Q: The target is a bacterial MIP18 family-like domain-containing protein.

Target sequence: MYRVIDPELFVNIVDLGLIYDIEFIEDDIKVTMTLSTPHCPMGEAITGGVKNALGIEFPEKDTTIDLTFDPPWSFEMLTPEGREQLGV

Starting minibinder: HRRALLDEHRRLFRDQFGPEDSEVNRSFEEAARHLAAADAAGDAREIEAHLGDLIIIYAVGHQRYAERNPPEARAALEDFRRRFLRILRRIRQ

Folding the sequences together gives this model.
Amino acid sequence: MYRVIDPELFVNIVDLGLIYDIEFIEDDIKVTMTLSTPHCPMGEAITGGVKNALGIEFPEKDTTIDLTFDPPWSFEMLTPEGREQLGV
Amino acid sequence: HRRALLDEHRRLFRDQFGPEDSEVNRSFEEAARHLAAADAAGDAREIEAHLGDLIIIYAVGHQRYAERNPPEARAALEDFRRRFLRILRRIRQ
């Protein structure tokens, strides 16, 4: 997960609160995640990065992204680490 | 007030990412337009959501810059991060 955004360089997607759930279903991985808005301009970079990172770690499994906006993302989704790094 | 801060972010991104990261710069401009519209409408929820867009775009741009450049460039990335976060916090206030 953190391979999408290097934690040594910036806040990772977990600390940004973008991952709602990860489910391992036999031969598949289902990632339920969100973005800051439905039209986030770099959204595909984030979702593609998640698929790529999991494909490297679990090459025998097929990763599916379930992008959702319910609940809508807000600054309340940040982890304590994410809040500290962003100063919010 | 927020328009001036957004203009500062735009300059910061252009100076840091240049033409090689045109996707990042275009994405930032799009998100900045949406944020400016939310600010003009006084829509606090949209303002917060589009600040999140700026954070995501910044994170992608930061990662791509680090991958493209040698480790010596990390001092420039740290300075960029501090400036970005300072402006972000001021916009949120």

A: All structures and binding effects here are computed predictions, not experimental measurements.

Q: Is changing binder isoleucine 55 to leucine predicted to improve on the start?

A: No, it's on par. In the binder's third helix, Ile55 packs against target Phe10, Phe75 and Leu86. Leucine keeps Leu86 and trades the rings for Leu16, so this greasy patch seems to accept either shape. The start remains the running best.

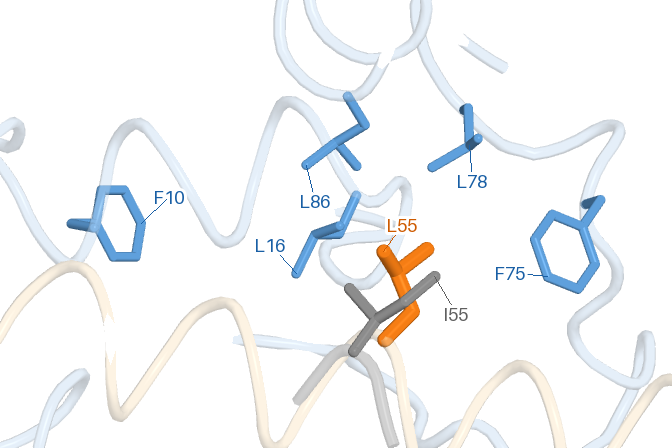
Isoleucine 55 to leucine, with the old side chain gray, the new one orange, and target residues including Phe10, Leu16, Phe75 and Leu86 blue. Here and below, any dashes link polar atoms that lie close in one sampled model; the description keeps to bonds found in a majority of the models.

Q: Up, down or flat: predicted binding after glutamate 48 to aspartate?

A: Flat. Both acids rest against target Phe75 from the third helix, so the extra length appears unnecessary. Glu48 stays.

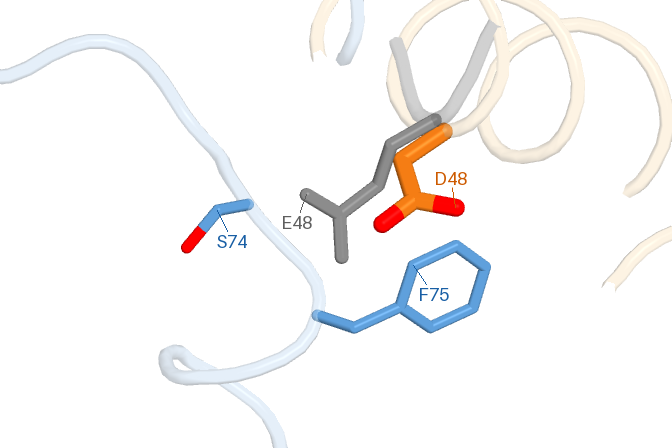
Glutamate 48 to aspartate, beside target Ser74 and Phe75.

Q: Do glycine 52 to asparagine and aspartate 53 to phenylalanine weaken predicted binding?

A: Yes, greatly, and the binder has no reliable placement. Asp53 normally hydrogen-bonds to Ser36 and Thr37 in a target loop, which a phenylalanine side chain cannot do. Asparagine may also crowd the spot where Gly52 grazes target Ser36, Trp73 and Phe75. Either could be responsible.

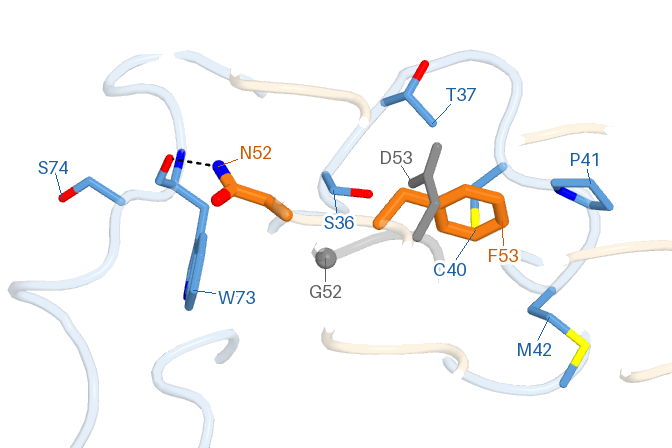
Glycine 52 to asparagine and aspartate 53 to phenylalanine, near target Ser36, Thr37 and Trp73.

Q: Do glutamate 30 to arginine, glutamate 48 to serine and isoleucine 57 to glutamine make the modelled binding better?

A: No, it's far worse, with no dependable pose. The original residues cover target Pro41, Met42 and Phe75. Putting polar glutamine against proline and methionine could be costly, but the three effects can't be separated.

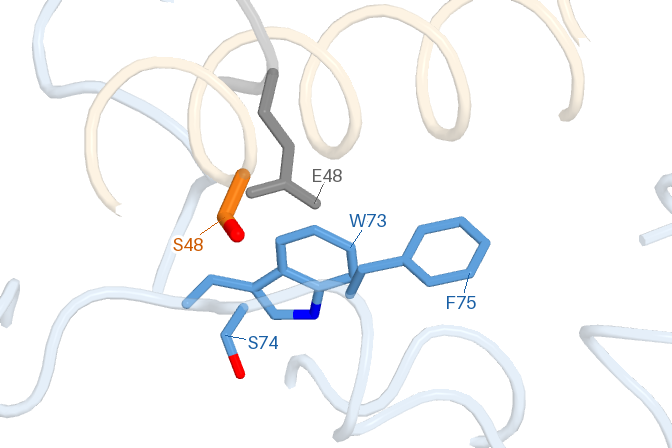
Glutamate 48 to serine, near target Trp73, Ser74 and Phe75.

Q: Are histidine 50 to serine, tyrosine 58 to isoleucine and histidine 62 to phenylalanine a predicted improvement over the running best?

A: No, they're on par and aren't kept. Ser50 loses target Thr37, while Ile58 still touches target Phe10. Phe62 gives up a hydrogen bond to target Leu9's backbone but packs against Leu9 and Phe10. Gains and losses may cancel.

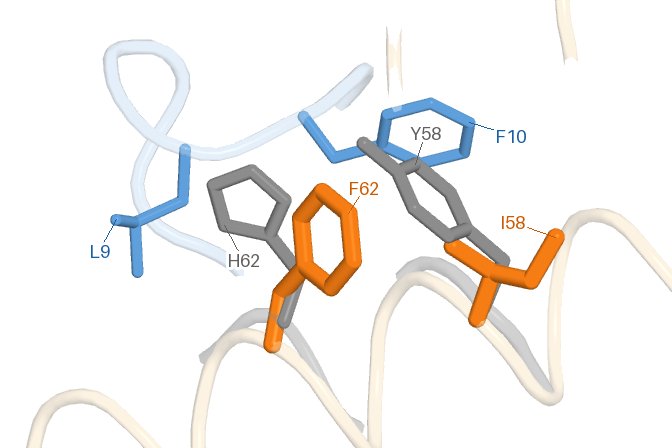
Tyrosine 58 to isoleucine and histidine 62 to phenylalanine, by target Leu9 and Phe10.

Q: Which way does predicted binding go after aspartate 53 to isoleucine and arginine 92 to serine?

A: Far down, and the docking is uncertain. Isoleucine lacks aspartate's hydrogen-bonding side chain, and serine is probably too short to replace Arg92, which reaches from the fourth helix to target Phe75 and Val88.

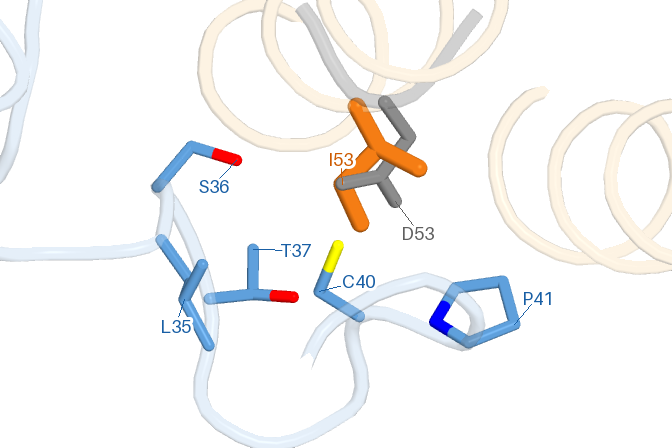
Aspartate 53 to isoleucine, near target Ser36, Thr37 and Cys40.

Q: Does glutamate 48 to phenylalanine weaken the computed binding?

A: Yes, it does. A ring beside target Phe75 sounds attractive, but no convincing complex emerges. The site may lack room or prefer an acid.

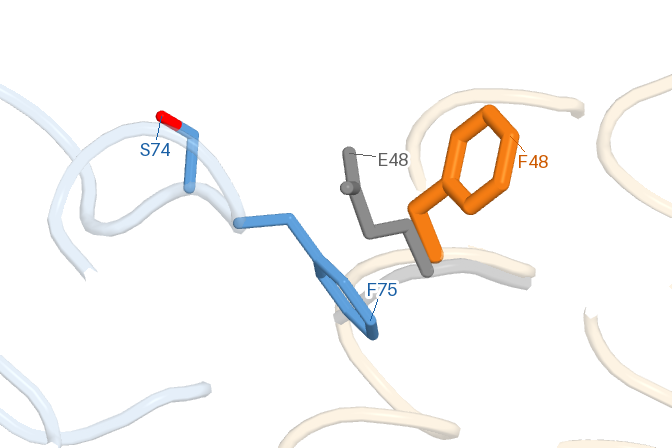
Glutamate 48 to phenylalanine, beside target Ser74 and Phe75.

Q: Does glutamate 48 to tyrosine make the binder bind better in the prediction?

A: No, it binds worse, again without a trustworthy pose against target Phe75. Adding a hydroxyl doesn't rescue the ring, which fits the same reading.

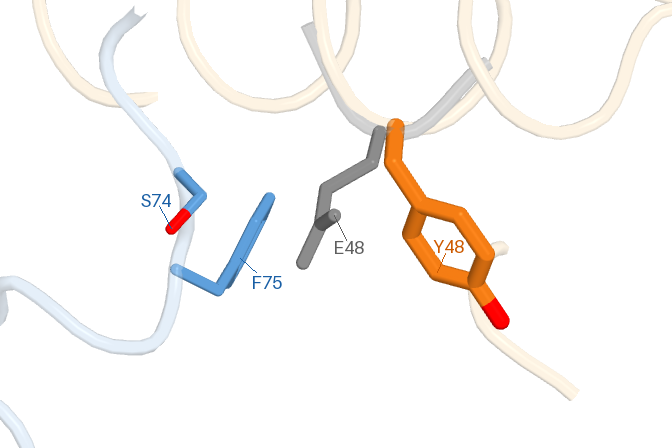
Glutamate 48 to tyrosine, beside target Ser74 and Phe75.

Q: Is alanine 49 to phenylalanine an expected improvement?

A: No, it's a step backward. Ala49, on the third helix, only brushes target Ser36 and Thr37. With phenylalanine the binder's position is unresolved, perhaps because the ring crowds that loop.

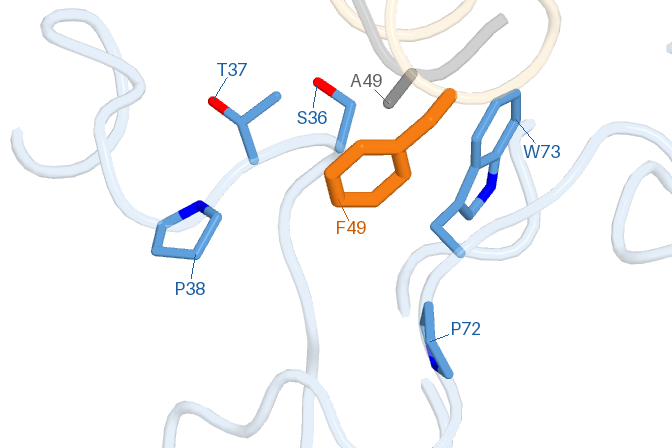
Alanine 49 to phenylalanine, near target Ser36, Thr37 and Trp73.

Q: Up, down or flat in the prediction: alanine 59 to isoleucine with glutamate 67 to arginine?

A: Up, and this becomes the running best. Ala59 touches target Ile5 and Phe10, whereas the larger isoleucine meets Asn12 and Leu16. Binder His62 loses its hold on target Leu9. Better hydrophobic filling is plausible, but residue 67, despite having no stable contact either way, could contribute through charge.

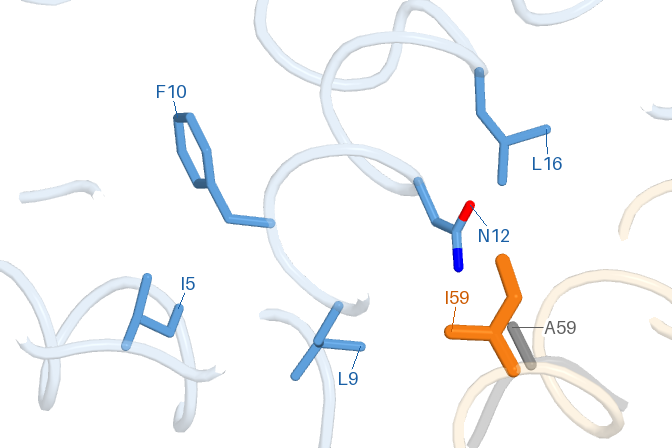
Alanine 59 to isoleucine, among target Ile5, Phe10, Asn12 and Leu16.

Q: Do histidine 34 to arginine, alanine 66 to arginine and leucine 85 to phenylalanine weaken predicted binding?

A: No, they strengthen it, and all carry forward. Two positions without lasting contacts now reach the target: Arg34, on the second helix, hydrogen-bonds to His39's backbone, and Arg66, on the third, forms a salt bridge with Glu8. Phe85 packs against target Leu86 as leucine did. The long arginines may help, though no change is tested alone.

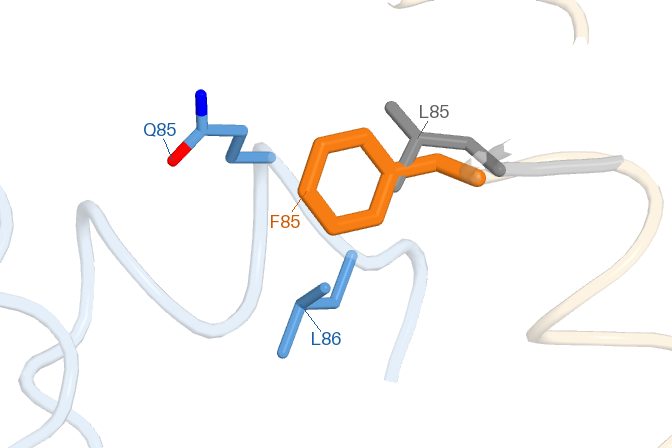
Leucine 85 to phenylalanine, beside target Gln85 and Leu86.

Q: Does glutamine 63 to serine make the modelled binding better?

A: Yes, it goes up, giving a new running best. On the third helix, serine keeps glutamine's hydrogen bond to target Asp6 and its contact with Leu9, while no longer packing against Asp6. Binder Ile56 also gains target Ser36. A smaller donor may let the helix settle more comfortably.

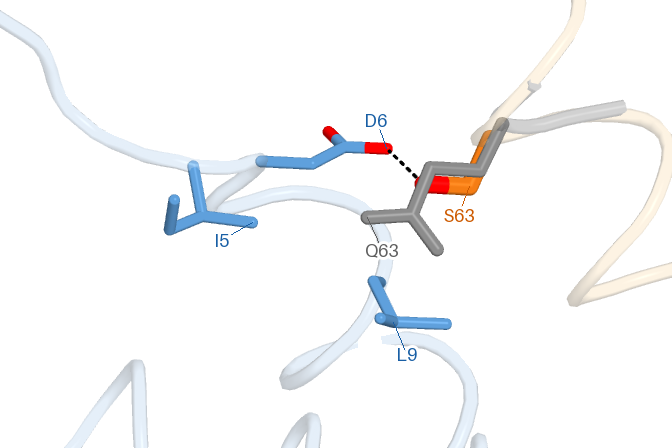
Glutamine 63 to serine, by target Ile5, Asp6 and Leu9.

Q: Are arginine 45 to histidine and serine 63 to threonine predicted to beat the running best?

A: No, they set it back. Thr63 touches target Asp6 but loses the hydrogen bond and the Leu9 contact, possibly because its methyl misdirects the hydroxyl. His45 also loses arginine's faint contact with target Pro72, so the cause is uncertain.

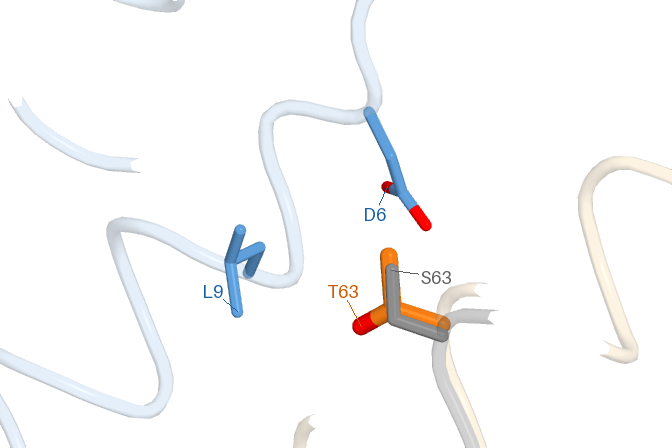
Serine 63 to threonine, by target Asp6 and Leu9.

Q: Where does predicted binding go after serine 27 to isoleucine, aspartate 53 to leucine and arginine 92 to valine?

A: Far down. Ile27 adds target Pro41 to its Met42 contact, and Val92 still touches target Phe75. Leu53 keeps a backbone hydrogen bond to target Ser36 but loses the side-chain bonds to Ser36 and Thr37, while binder Arg34 releases target His39. Extra grease apparently can't replace those polar links.

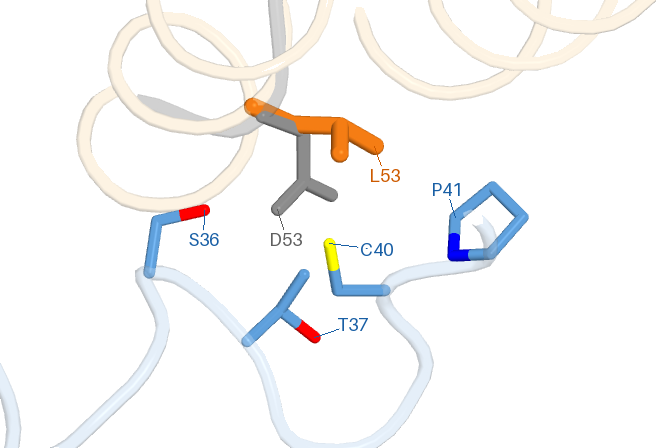
Aspartate 53 to leucine, near target Ser36, Thr37, Cys40 and Pro41.

Q: Do arginine 67 to glutamate and arginine 92 to aspartate weaken the expected binding?

A: Yes, greatly. Asp92 hardly reaches target Phe75, which arginine packs against, and Glu67 now skims target Val4 and Asp6. Two positive charges turn negative against an acid-rich target, so repulsion may add to the lost packing.

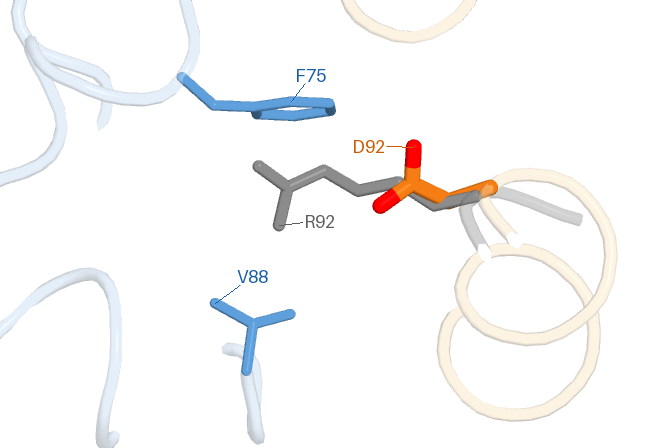
Arginine 92 to aspartate, near target Phe75 and Val88.

Q: Does isoleucine 57 to threonine make the binder bind better, as modelled?

A: No, binding stays about the same, so Ile57 remains. Threonine keeps target Met42 but loses Pro41, which binder Asp53 picks up, perhaps compensating.

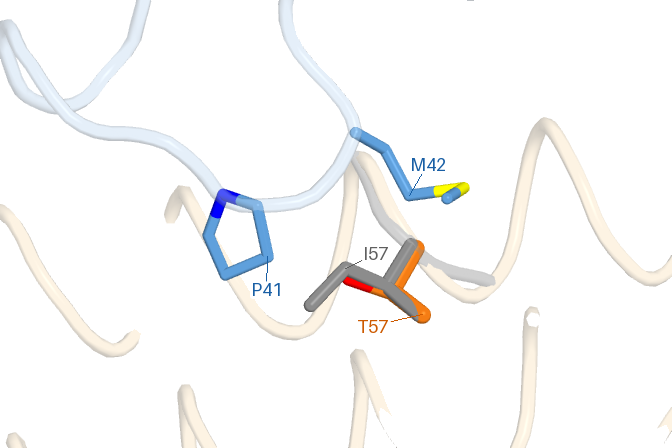
Isoleucine 57 to threonine, beside target Pro41 and Met42.

Q: Which design is best overall?

A: The one from the glutamine 63 to serine step, which also carries Arg34, Ile59, Arg66, Arg67 and Phe85. It is predicted to bind far better than the start, with a confidently modelled interface.

Final sequence: HRRALLDEHRRLFRDQFGPEDSEVNRSFEEAARRLAAADAAGDAREIEAHLGDLIIIYIVGHSRYRRRNPPEARAALEDFRRRFFRILRRIRQ

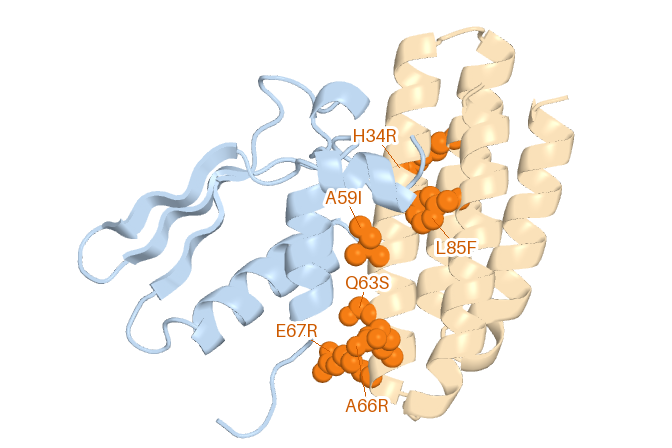
The final complex, with the target pale blue, the binder pale orange and side chains that differ from the start as orange spheres.

Q: What does this target want from a binder?

A: The predictions favor a hydrophobic face on the third helix. Binder Leu51 and Ile55 cover target Phe75, Ile56 meets Leu16, Leu18 and Ile46, Ile57 and Val60 cover Met42, and Ile59 meets Asn12. Leucine at 55 and threonine at 57 are tolerated.

Around that face, they favor well-placed polar groups: Asp53 for target Ser36 and Thr37, a small donor at 63 for Asp6, and an acid at 48 beside Phe75. Arginines at 34 and 66, reaching target His39 and Glu8, also look useful, though they arrive together with Phe85.

The predictions argue against aromatic rings at 48 and phenylalanine at 49. Hydrophobic residues at 53 and replacements for Arg92 always fare far worse, but only appear alongside other changes, so their individual costs are unknown.